Designing a minibinder against a tRNA adenosine deaminase-associated protein

Target sequence: MAYFTAVLSPEGSGDDRDWRSVDIDLEAGSPDELGDALRGAVDDDDVPVLAVLEREDEWFALVRTDGGVDVRVFVSDAVAAADSAYAPLFAELPPAAAVVGEDGAEGGAGASEPDEDEVPATRPEPPVVEDVWAGDPELLTDLGCPAEVLVRLAGSGADPSAATVEIGEVLGFADVLESLR

Starting binder sequence: SYYLRQQLKYLRDIYAEGPSYEEAKRRYEELMERLEREVKKIEDGQERRMQRKNLRTFEYNSEIVLPNQEKGDPYYRELLKQFRKFLERKLAQ

A model of the two together, with the target as the first chain:
Amino acid sequence: MAYFTAVLSPEGSGDDRDWRSVDIDLEAGSPDELGDALRGAVDDDDVPVLAVLEREDEWFALVRTDGGVDVRVFVSDAVAAADSAYAPLFAELPPAAAVVGEDGAEGGAGASEPDEDEVPATRPEPPVVEDVWAGDPELLTDLGCPAEVLVRLAGSGADPSAATVEIGEVLGFADVLESLR
Amino acid sequence: SYYLRQQLKYLRDIYAEGPSYEEAKRRYEELMERLEREVKKIEDGQERRMQRKNLRTFEYNSEIVLPNQEKGDPYYRELLKQFRKFLERKLAQ
């Protein structure tokens, strides 16, 4: 089980955007520590910095800073990632259920099966967890990668390196990413 | 699919038989150990990763739901039923 890390920063905007790699060594740590390392890697606080992390055959993660104090994180499989060297990075991310639930919680108020003797007075509030991704699926939306792409890649069983390459194709960094492998 | 049917069979059996928490946990651990080994042997990478993800979801939900029996939680059987129905829906897809 190997890890791959890459740090990328865009230059220019829109169709003229050109990505470059930034040669820093990402140590496992908290979001604040990783955010500080990423901010320190570029001269311009207004430029986004994107870290791509992969655990071979398991998961991918994205970490982004924009020069502010905020660090945005998405991980394709928070359950697998919790048992990894990068666990502190993912420990407090909102789970997929919490993110989806903000838009509209749905109560499955269908009829209970009549062969059950004990029916609770109210619906249990924790729904079954259907997705294992966590964090901010919109962290690349303003750069041109919709949240739906990240969620689909997380749910599809895609190879982590193929998933990050597909994201790179959408945003224009696929060739740079592949050159670092 | 075989892997989801094994998971569903476990939930159906636990719900119907109502074993003690210790027995339900023992059966759960035995099932997880077996399925983890079998999923590792899947040759197709896409299928292997998908079934590994299905197994992780099953693990996460089981570890939320099963301890409620030990605690005497009044919602234990409803949570177990909702978990079973989720797997039934997933298998129908």

The target is a tRNA adenosine deaminase-associated protein from Actinomycetes, or possibly one domain of it. The 93-residue binder meets it with helices 3 and 4. The site includes the target's acidic Asp57 and Glu58, a nonpolar patch at Val79 and Ala80, the segment from Ala154 to Asp159, and a loop from Arg123 to Val132 that mixes prolines, valines and acidic residues. All structures and binding effects here are computed rather than measured, and may be mistaken. Mutations always refer to the binder.

Design 1. Problem: Binder Gln51, in helix 3, has no lasting contact with the target. Is predicted binding diminished in the p.Gln51Tyr variant? Solution: Yes, it is diminished, and the starting design is kept. The variant cannot be placed reliably on the target, and the contacts do not explain why.

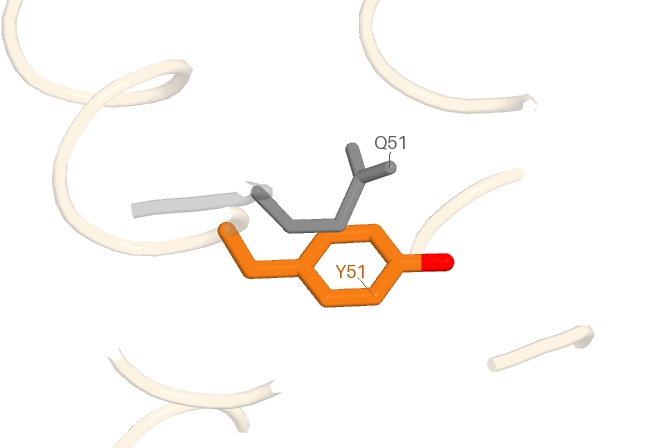
Close-up of p.Gln51Tyr, with the old side chain gray and the new one orange; target residues, blue elsewhere, are too distant to be drawn. Throughout, dashed lines are the polar contacts of just the one model drawn; the description keeps to bonds found in a majority of the models.

Design 2. Problem: Binder Phe86, in helix 4, rests against target Val128 and Glu130. In terms of predicted binding, is p.Phe86Val an improvement or a regression over the starting design? Solution: A large regression, with no dependable bound structure. Valine is still hydrophobic, but may be too short to reach the target loop.

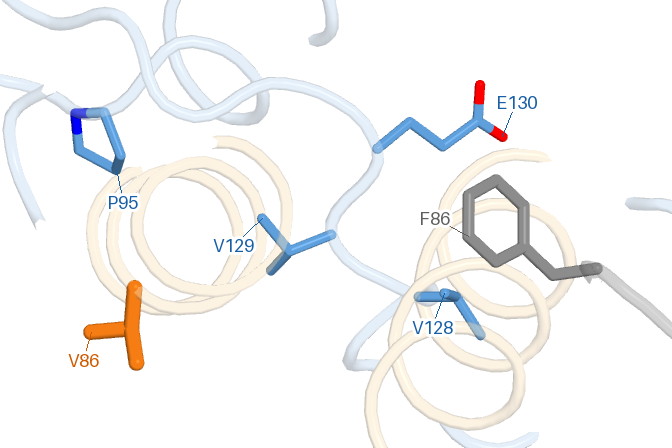
The p.Phe86Val variant laid onto the earlier pose, near target Pro95, Val128, Val129 and Glu130.

Design 3. Problem: Binder Gln46, in helix 3, hydrogen-bonds to the backbone of target Ser156. In helix 4, Tyr75 touches target Pro124, and Phe86 touches target Val128 and Glu130. Is predicted binding preserved in p.Gln46Lys + p.Tyr75Arg + p.Phe86Ile? Solution: No, it is greatly reduced, and the binder's placement becomes uncertain. Removing two aromatic rings may cost packing, but no single mutation can be blamed.

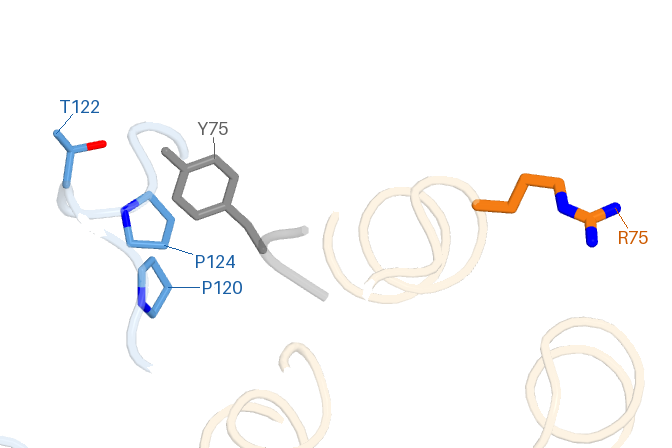
Close-up of p.Tyr75Arg, laid onto the earlier pose, with target Pro120, Thr122 and Pro124.

Design 4. Problem: Binder Gln46 and Lys53, in helix 3, hydrogen-bond to the target backbone at Ser156 and Ala154 respectively, and the lysine also touches target Val132. Binder Glu78, in helix 4, forms a salt bridge with target Arg123. Is modelled binding diminished in p.Gln46Leu + p.Lys53Val + p.Glu78Asp? Solution: Yes, severely, and no trustworthy complex emerges. Leucine and valine side chains cannot donate hydrogen bonds, and aspartate has less reach than glutamate, so any of the three could contribute.

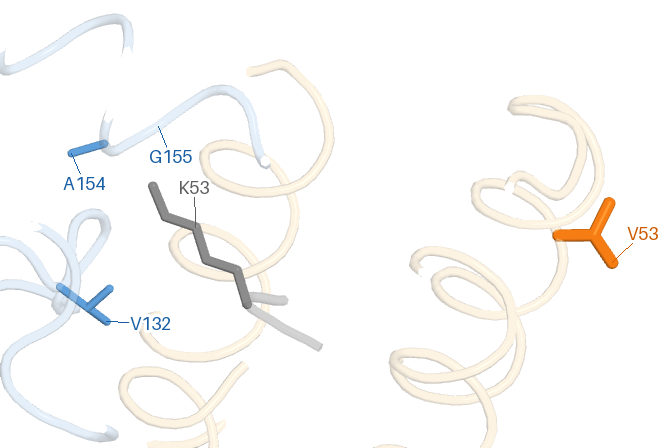
Close-up of p.Lys53Val, laid onto the earlier pose, with target Val132, Ala154 and Gly155.

Design 5. Problem: Binder Lys81, in helix 4, has no regular partner on the target. For predicted binding, is p.Lys81Arg an improvement or a regression? Solution: Neither; it performs on par and is not carried forward. The arginine also finds no regular partner, although binder Lys53 gains a salt bridge with target Asp77. Exchanging one positive side chain for another probably matters little here.

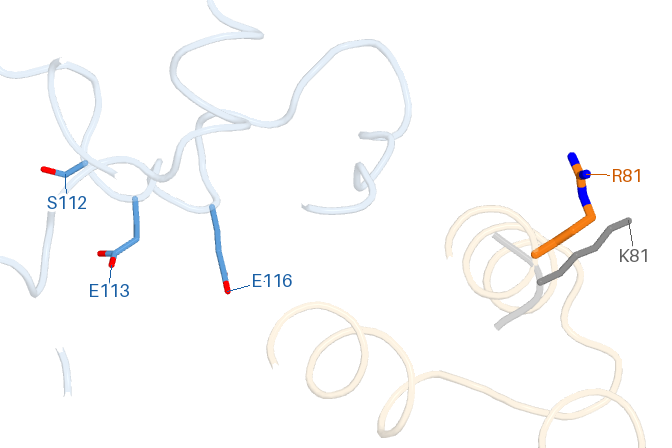
Close-up of p.Lys81Arg with target Ser112, Glu113 and Glu116.

Design 6. Problem: Binder Arg48 and Arg49, in helix 3, both form salt bridges with target Asp57. Arg49 also lies along target Gly157 to Asp159, hydrogen-bonding to the glycine's backbone, while Phe83 in helix 4 touches target Val128. Is computed binding preserved in p.Arg48Leu + p.Arg49Tyr + p.Phe83Gln? Solution: No, it falls sharply, leaving no reliable pose. Losing two positive charges beside an aspartate is a plausible cause, though this design cannot separate the mutations.

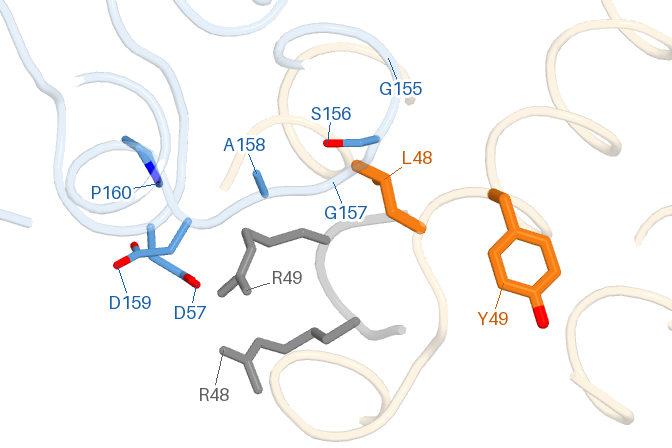
Close-up of p.Arg48Leu + p.Arg49Tyr, laid onto the earlier pose, with target Asp57 and Gly155 to Pro160.

Design 7. Problem: Binder Arg52, in helix 3, holds target Asp57 through a salt bridge and a hydrogen bond to its backbone. Is predicted binding diminished in p.Arg52His? Solution: Yes, greatly, and the bound arrangement is unclear. Histidine is shorter and mostly neutral, so it probably cannot reproduce that grip.

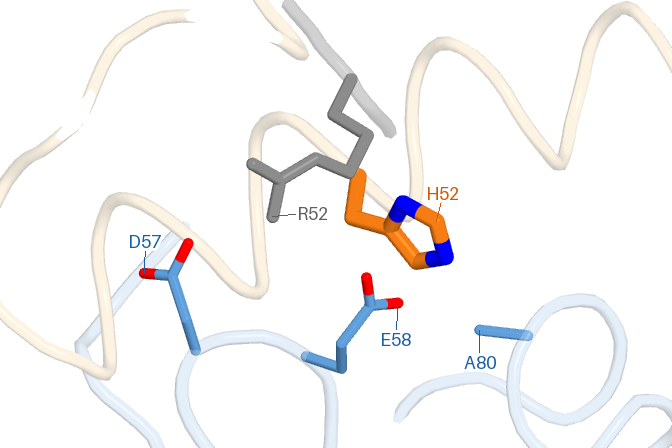
The p.Arg52His variant laid onto the earlier pose, near target Asp57, Glu58 and Ala80.

Design 8. Problem: Binder Lys85, in helix 4, makes no persistent target contact. Is p.Lys85Asn an improvement or a regression in expected binding? Solution: A regression, without a dependable pose, so the start remains the best design so far. The contacts offer no explanation. Asparagine suits helices less well than lysine, and losing positive charge may matter near so acidic a target.

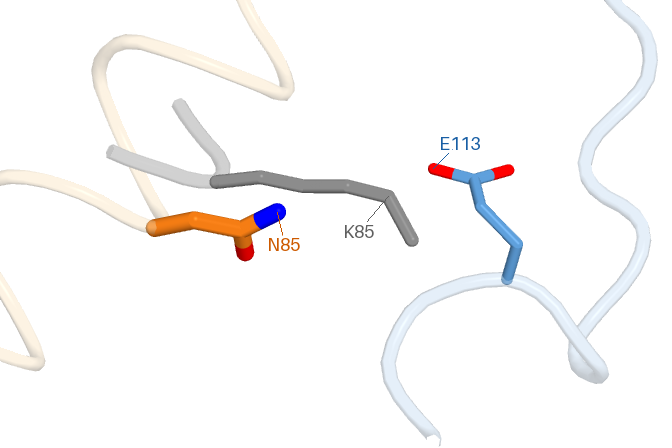
Close-up of p.Lys85Asn with target Glu113.

Design 9. Problem: Binder Thr57, in helix 3, sits against target Glu130. Is predicted binding preserved in p.Thr57Val? Solution: Preserved and greatly improved, making this the best design so far. Val57 keeps that contact and adds target Val132. Binder Arg56 also reaches target Val132, and binder Glu59 meets target Val79. Valine has nearly the shape of threonine, with a methyl in place of the hydroxyl, which likely suits the nonpolar neighbour better.

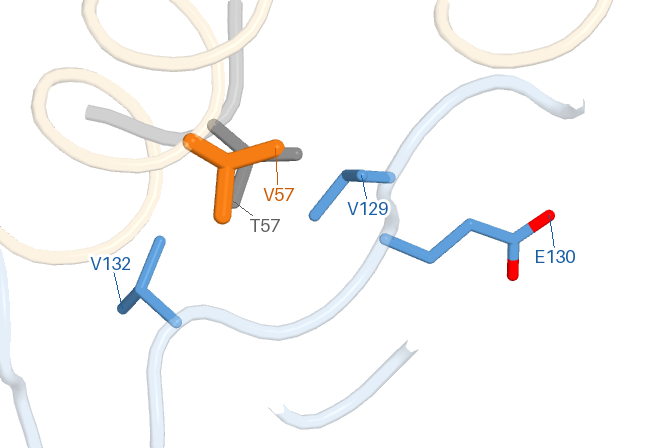
Close-up of p.Thr57Val with target Val129, Glu130 and Val132.

Design 10. Problem: In design 9, binder Val65 in helix 3 makes no consistent target contact. Is modelled binding diminished by adding p.Val65Ile? Solution: No; it is enhanced, and the mutation is carried forward. Ile65 reaches target Val128 and the binder shifts. Binder Val57, Tyr60 and Asn61 gain contacts with target Asp131, Val132 and Val128 respectively. Binder Arg56 and Asn61 lose packing against target Val132 and Val129 respectively, and binder Asp73 loses a salt bridge with target Arg123. The extra carbon may help directly or through this resettling.

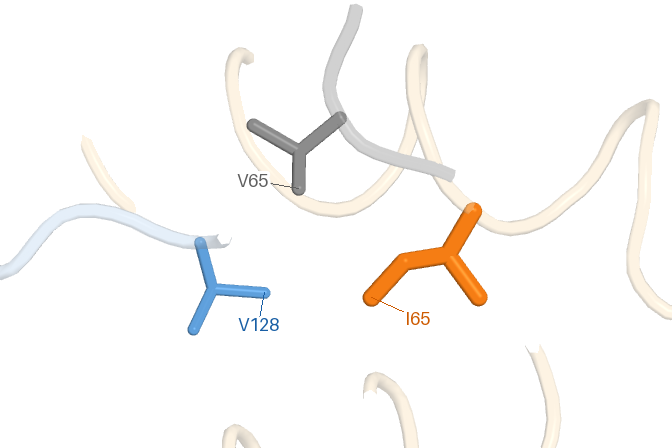
Close-up of p.Val65Ile beside target Val128, with the old binder laid onto the new pose.

Design 11. Problem: In design 10, binder Gln46 hydrogen-bonds to target Ser156, and binder Val57 lies against target Glu130 to Val132. Tyr76, in helix 4, touches target Glu125. For predicted binding, is p.Gln46Lys + p.Val57Thr + p.Tyr76Ile an improvement or a regression? Solution: A large regression. Lys46 trades the hydrogen bond for contact with target Gly157, Thr57 keeps only target Glu130, and Ile76 has no stable partner. Among other changes, binder Lys53 loses a salt bridge with target Asp131. Design 9 suggests that restoring threonine is part of the cost.

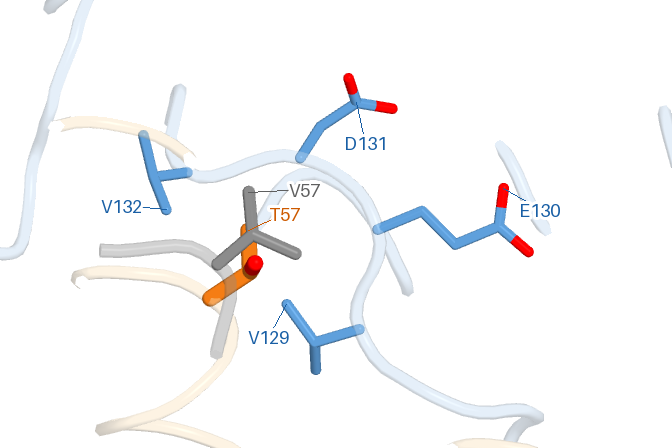
Close-up of p.Val57Thr with target Val129 to Val132.

Design 12. Problem: Binder Arg48 forms a salt bridge with target Asp57. Is computed binding preserved in p.Arg48Asn? Solution: No, it is much reduced from design 10, and no reliable complex is found. The short, neutral asparagine cannot form a salt bridge, and the neighbouring arginines apparently do not compensate.

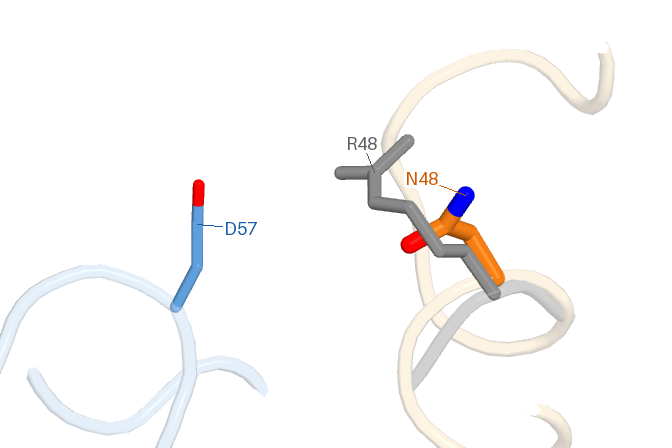
Close-up of p.Arg48Asn with target Asp57.

Design 13. Problem: Along binder helix 3, Arg52 grips target Asp57, Arg56 rests on target Asp77 and Val79, and Glu59 touches that same valine. Is predicted binding diminished in p.Arg52Lys + p.Arg56Lys + p.Glu59Met? Solution: Yes, greatly, so design 10 stays. Lys52 pairs with target Glu58 instead, Lys56 forms a salt bridge with target Asp77 while still touching Val79, and Met59 loses steady contact. Among other shifts, binder Lys53 and Val57 lose target Asp131. Keeping the positive charges is not enough here, perhaps because lysine lacks arginine's broad hydrogen-bonding group, though the methionine may share responsibility.

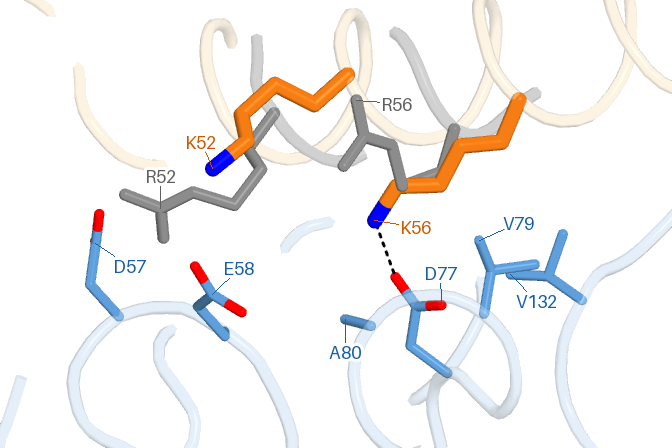
Close-up of p.Arg52Lys + p.Arg56Lys with target Asp57, Glu58, Asp77, Val79, Ala80 and Val132.

Design 14. Problem: Binder Val39, in helix 2, has no lasting target contact. In helix 4, Phe83 now only grazes target Val128, and Phe86 rests on target Glu130. In modelled binding, is p.Val39Ile + p.Phe83Gln + p.Phe86Ile an improvement or a regression over design 10? Solution: An improvement, and all three mutations are carried forward. Ile39 stays out of contact, Gln83 still grazes target Val128, and Ile86 meets both target Val128 and Glu130. As the pose shifts, binder Lys90 gains a hydrogen bond to the backbone of target Glu130, and binder Ile65 leaves target Val128. Isoleucine may fit where the smaller valine of design 2 falls short, but its effect is not isolated. Both helix 4 mutations also occur in earlier, poorly ranked combinations, so a group's result is no verdict on each member.

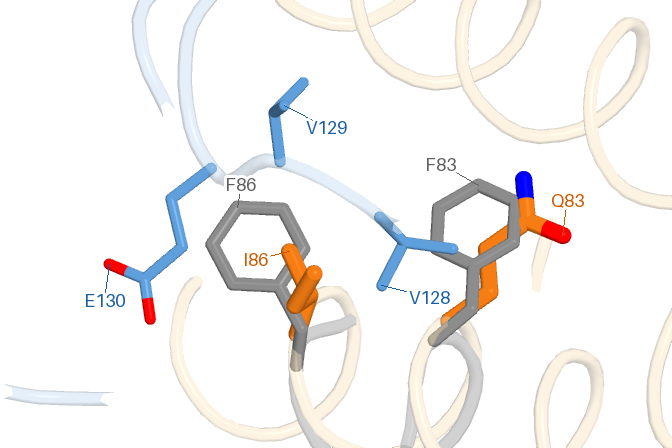
Close-up of p.Phe83Gln + p.Phe86Ile near target Val128 to Glu130, with the old binder laid onto the new pose.

Design 15. Problem: In design 14, binder Val57 nestles against target Glu130, Asp131 and Val132. Is predicted binding preserved in p.Val57Ile? Solution: No, it is reduced, and valine is kept. Ile57 touches the same residues. Binder Arg52 and Arg56 gain salt bridges with target Glu58, Arg56 reaches target Ala80, and binder Glu59 loses target Val79. These contacts do not readily explain the decline; the larger side chain may crowd a snug spot.

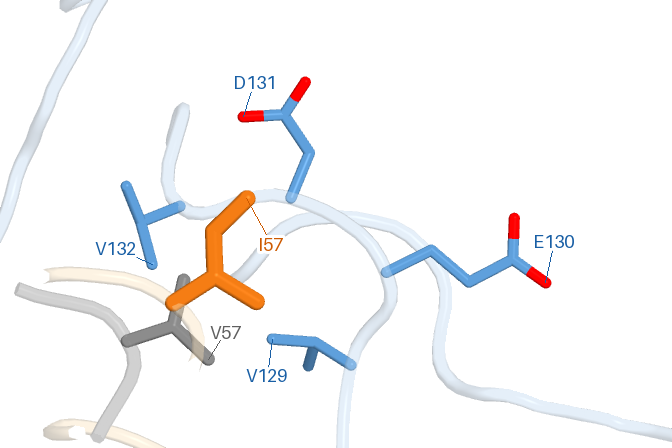
Close-up of p.Val57Ile with target Val129 to Val132.

Design 16. Problem: Binder Arg89, in helix 4, forms a salt bridge with target Glu130. Is expected binding diminished in p.Arg89Pro? Solution: Yes, greatly compared with design 14, and the pose is uncertain. Proline removes the charge and tends to break helices, and either effect could be responsible.

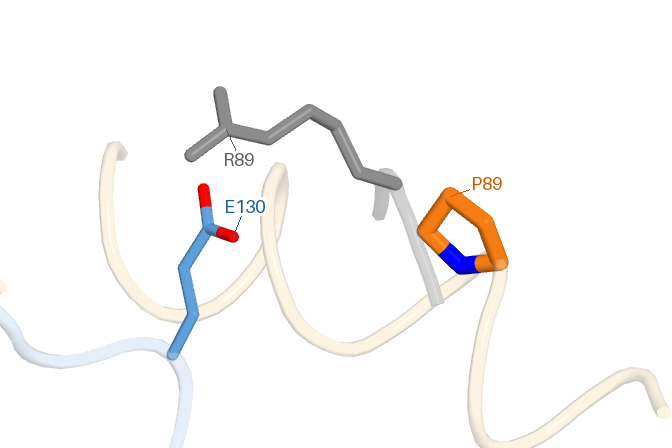
Close-up of p.Arg89Pro with target Glu130.

Design 17. Problem: Binder Lys53 now hydrogen-bonds to the target backbone at Ser76 and Ala154, forms a salt bridge with target Asp131 and lies against target Val132. For predicted binding, is p.Lys53Trp an improvement or a regression over design 14? Solution: A large regression, with no credible bound structure. Bulky, neutral tryptophan probably cannot replace a slender side chain whose charged tip sits among several oxygen atoms.

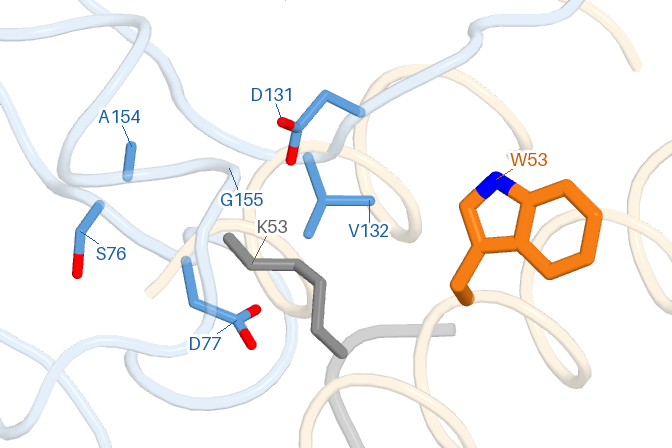
The p.Lys53Trp variant laid onto the earlier pose, near target Ser76, Asp77, Asp131, Val132, Ala154 and Gly155.

The best overall is design 14, which carries p.Val39Ile + p.Thr57Val + p.Val65Ile + p.Phe83Gln + p.Phe86Ile. Its interface is modelled with confidence, and its predicted binding is far better than that of the start.

Final binder sequence: SYYLRQQLKYLRDIYAEGPSYEEAKRRYEELMERLEREIKKIEDGQERRMQRKNLRVFEYNSEIILPNQEKGDPYYRELLKQQRKILERKLAQ

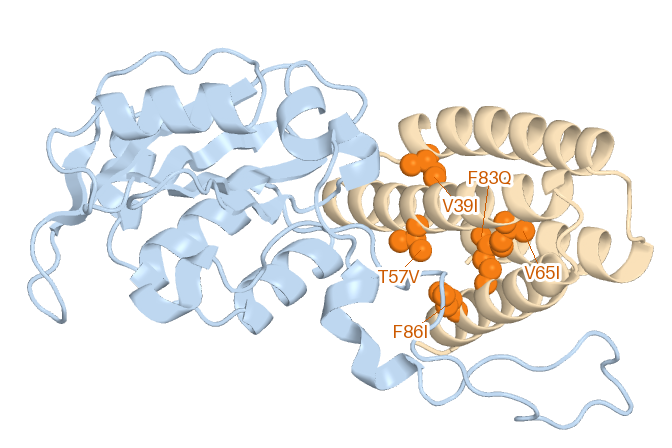
The whole final complex, with the target pale blue, the binder pale orange and the side chains that differ from the start as orange spheres.

The predictions favor a binder whose helix 3 presents long, positive side chains: Arg48, Arg49 and Arg52 around target Asp57, and Lys53 between target Asp131 and nearby backbone oxygens. Single mutations support this at binder positions 48, 52 and 53, while Arg49 is changed only in combination. Binder Gln46 and Asn61 add hydrogen bonds to the target backbone, and binder Arg56, Glu59 and Tyr60 cover target Val79.

Along the target loop from Val128 to Val132, the predictions favor nonpolar side chains of a particular size. Valine is preferred to threonine or isoleucine at binder position 57, and isoleucine to valine at 65. Binder position 86 accommodates phenylalanine or, in the final combination, isoleucine, with Arg89 nearby to pair with target Glu130. They disfavor neutralizing the arginines around target Asp57 and, on the binder, a bulky ring at 53, valine at 86 or proline at 89. Even binder positions with no lasting contact need care, since tyrosine at 51 and asparagine at 85 each lower predicted binding.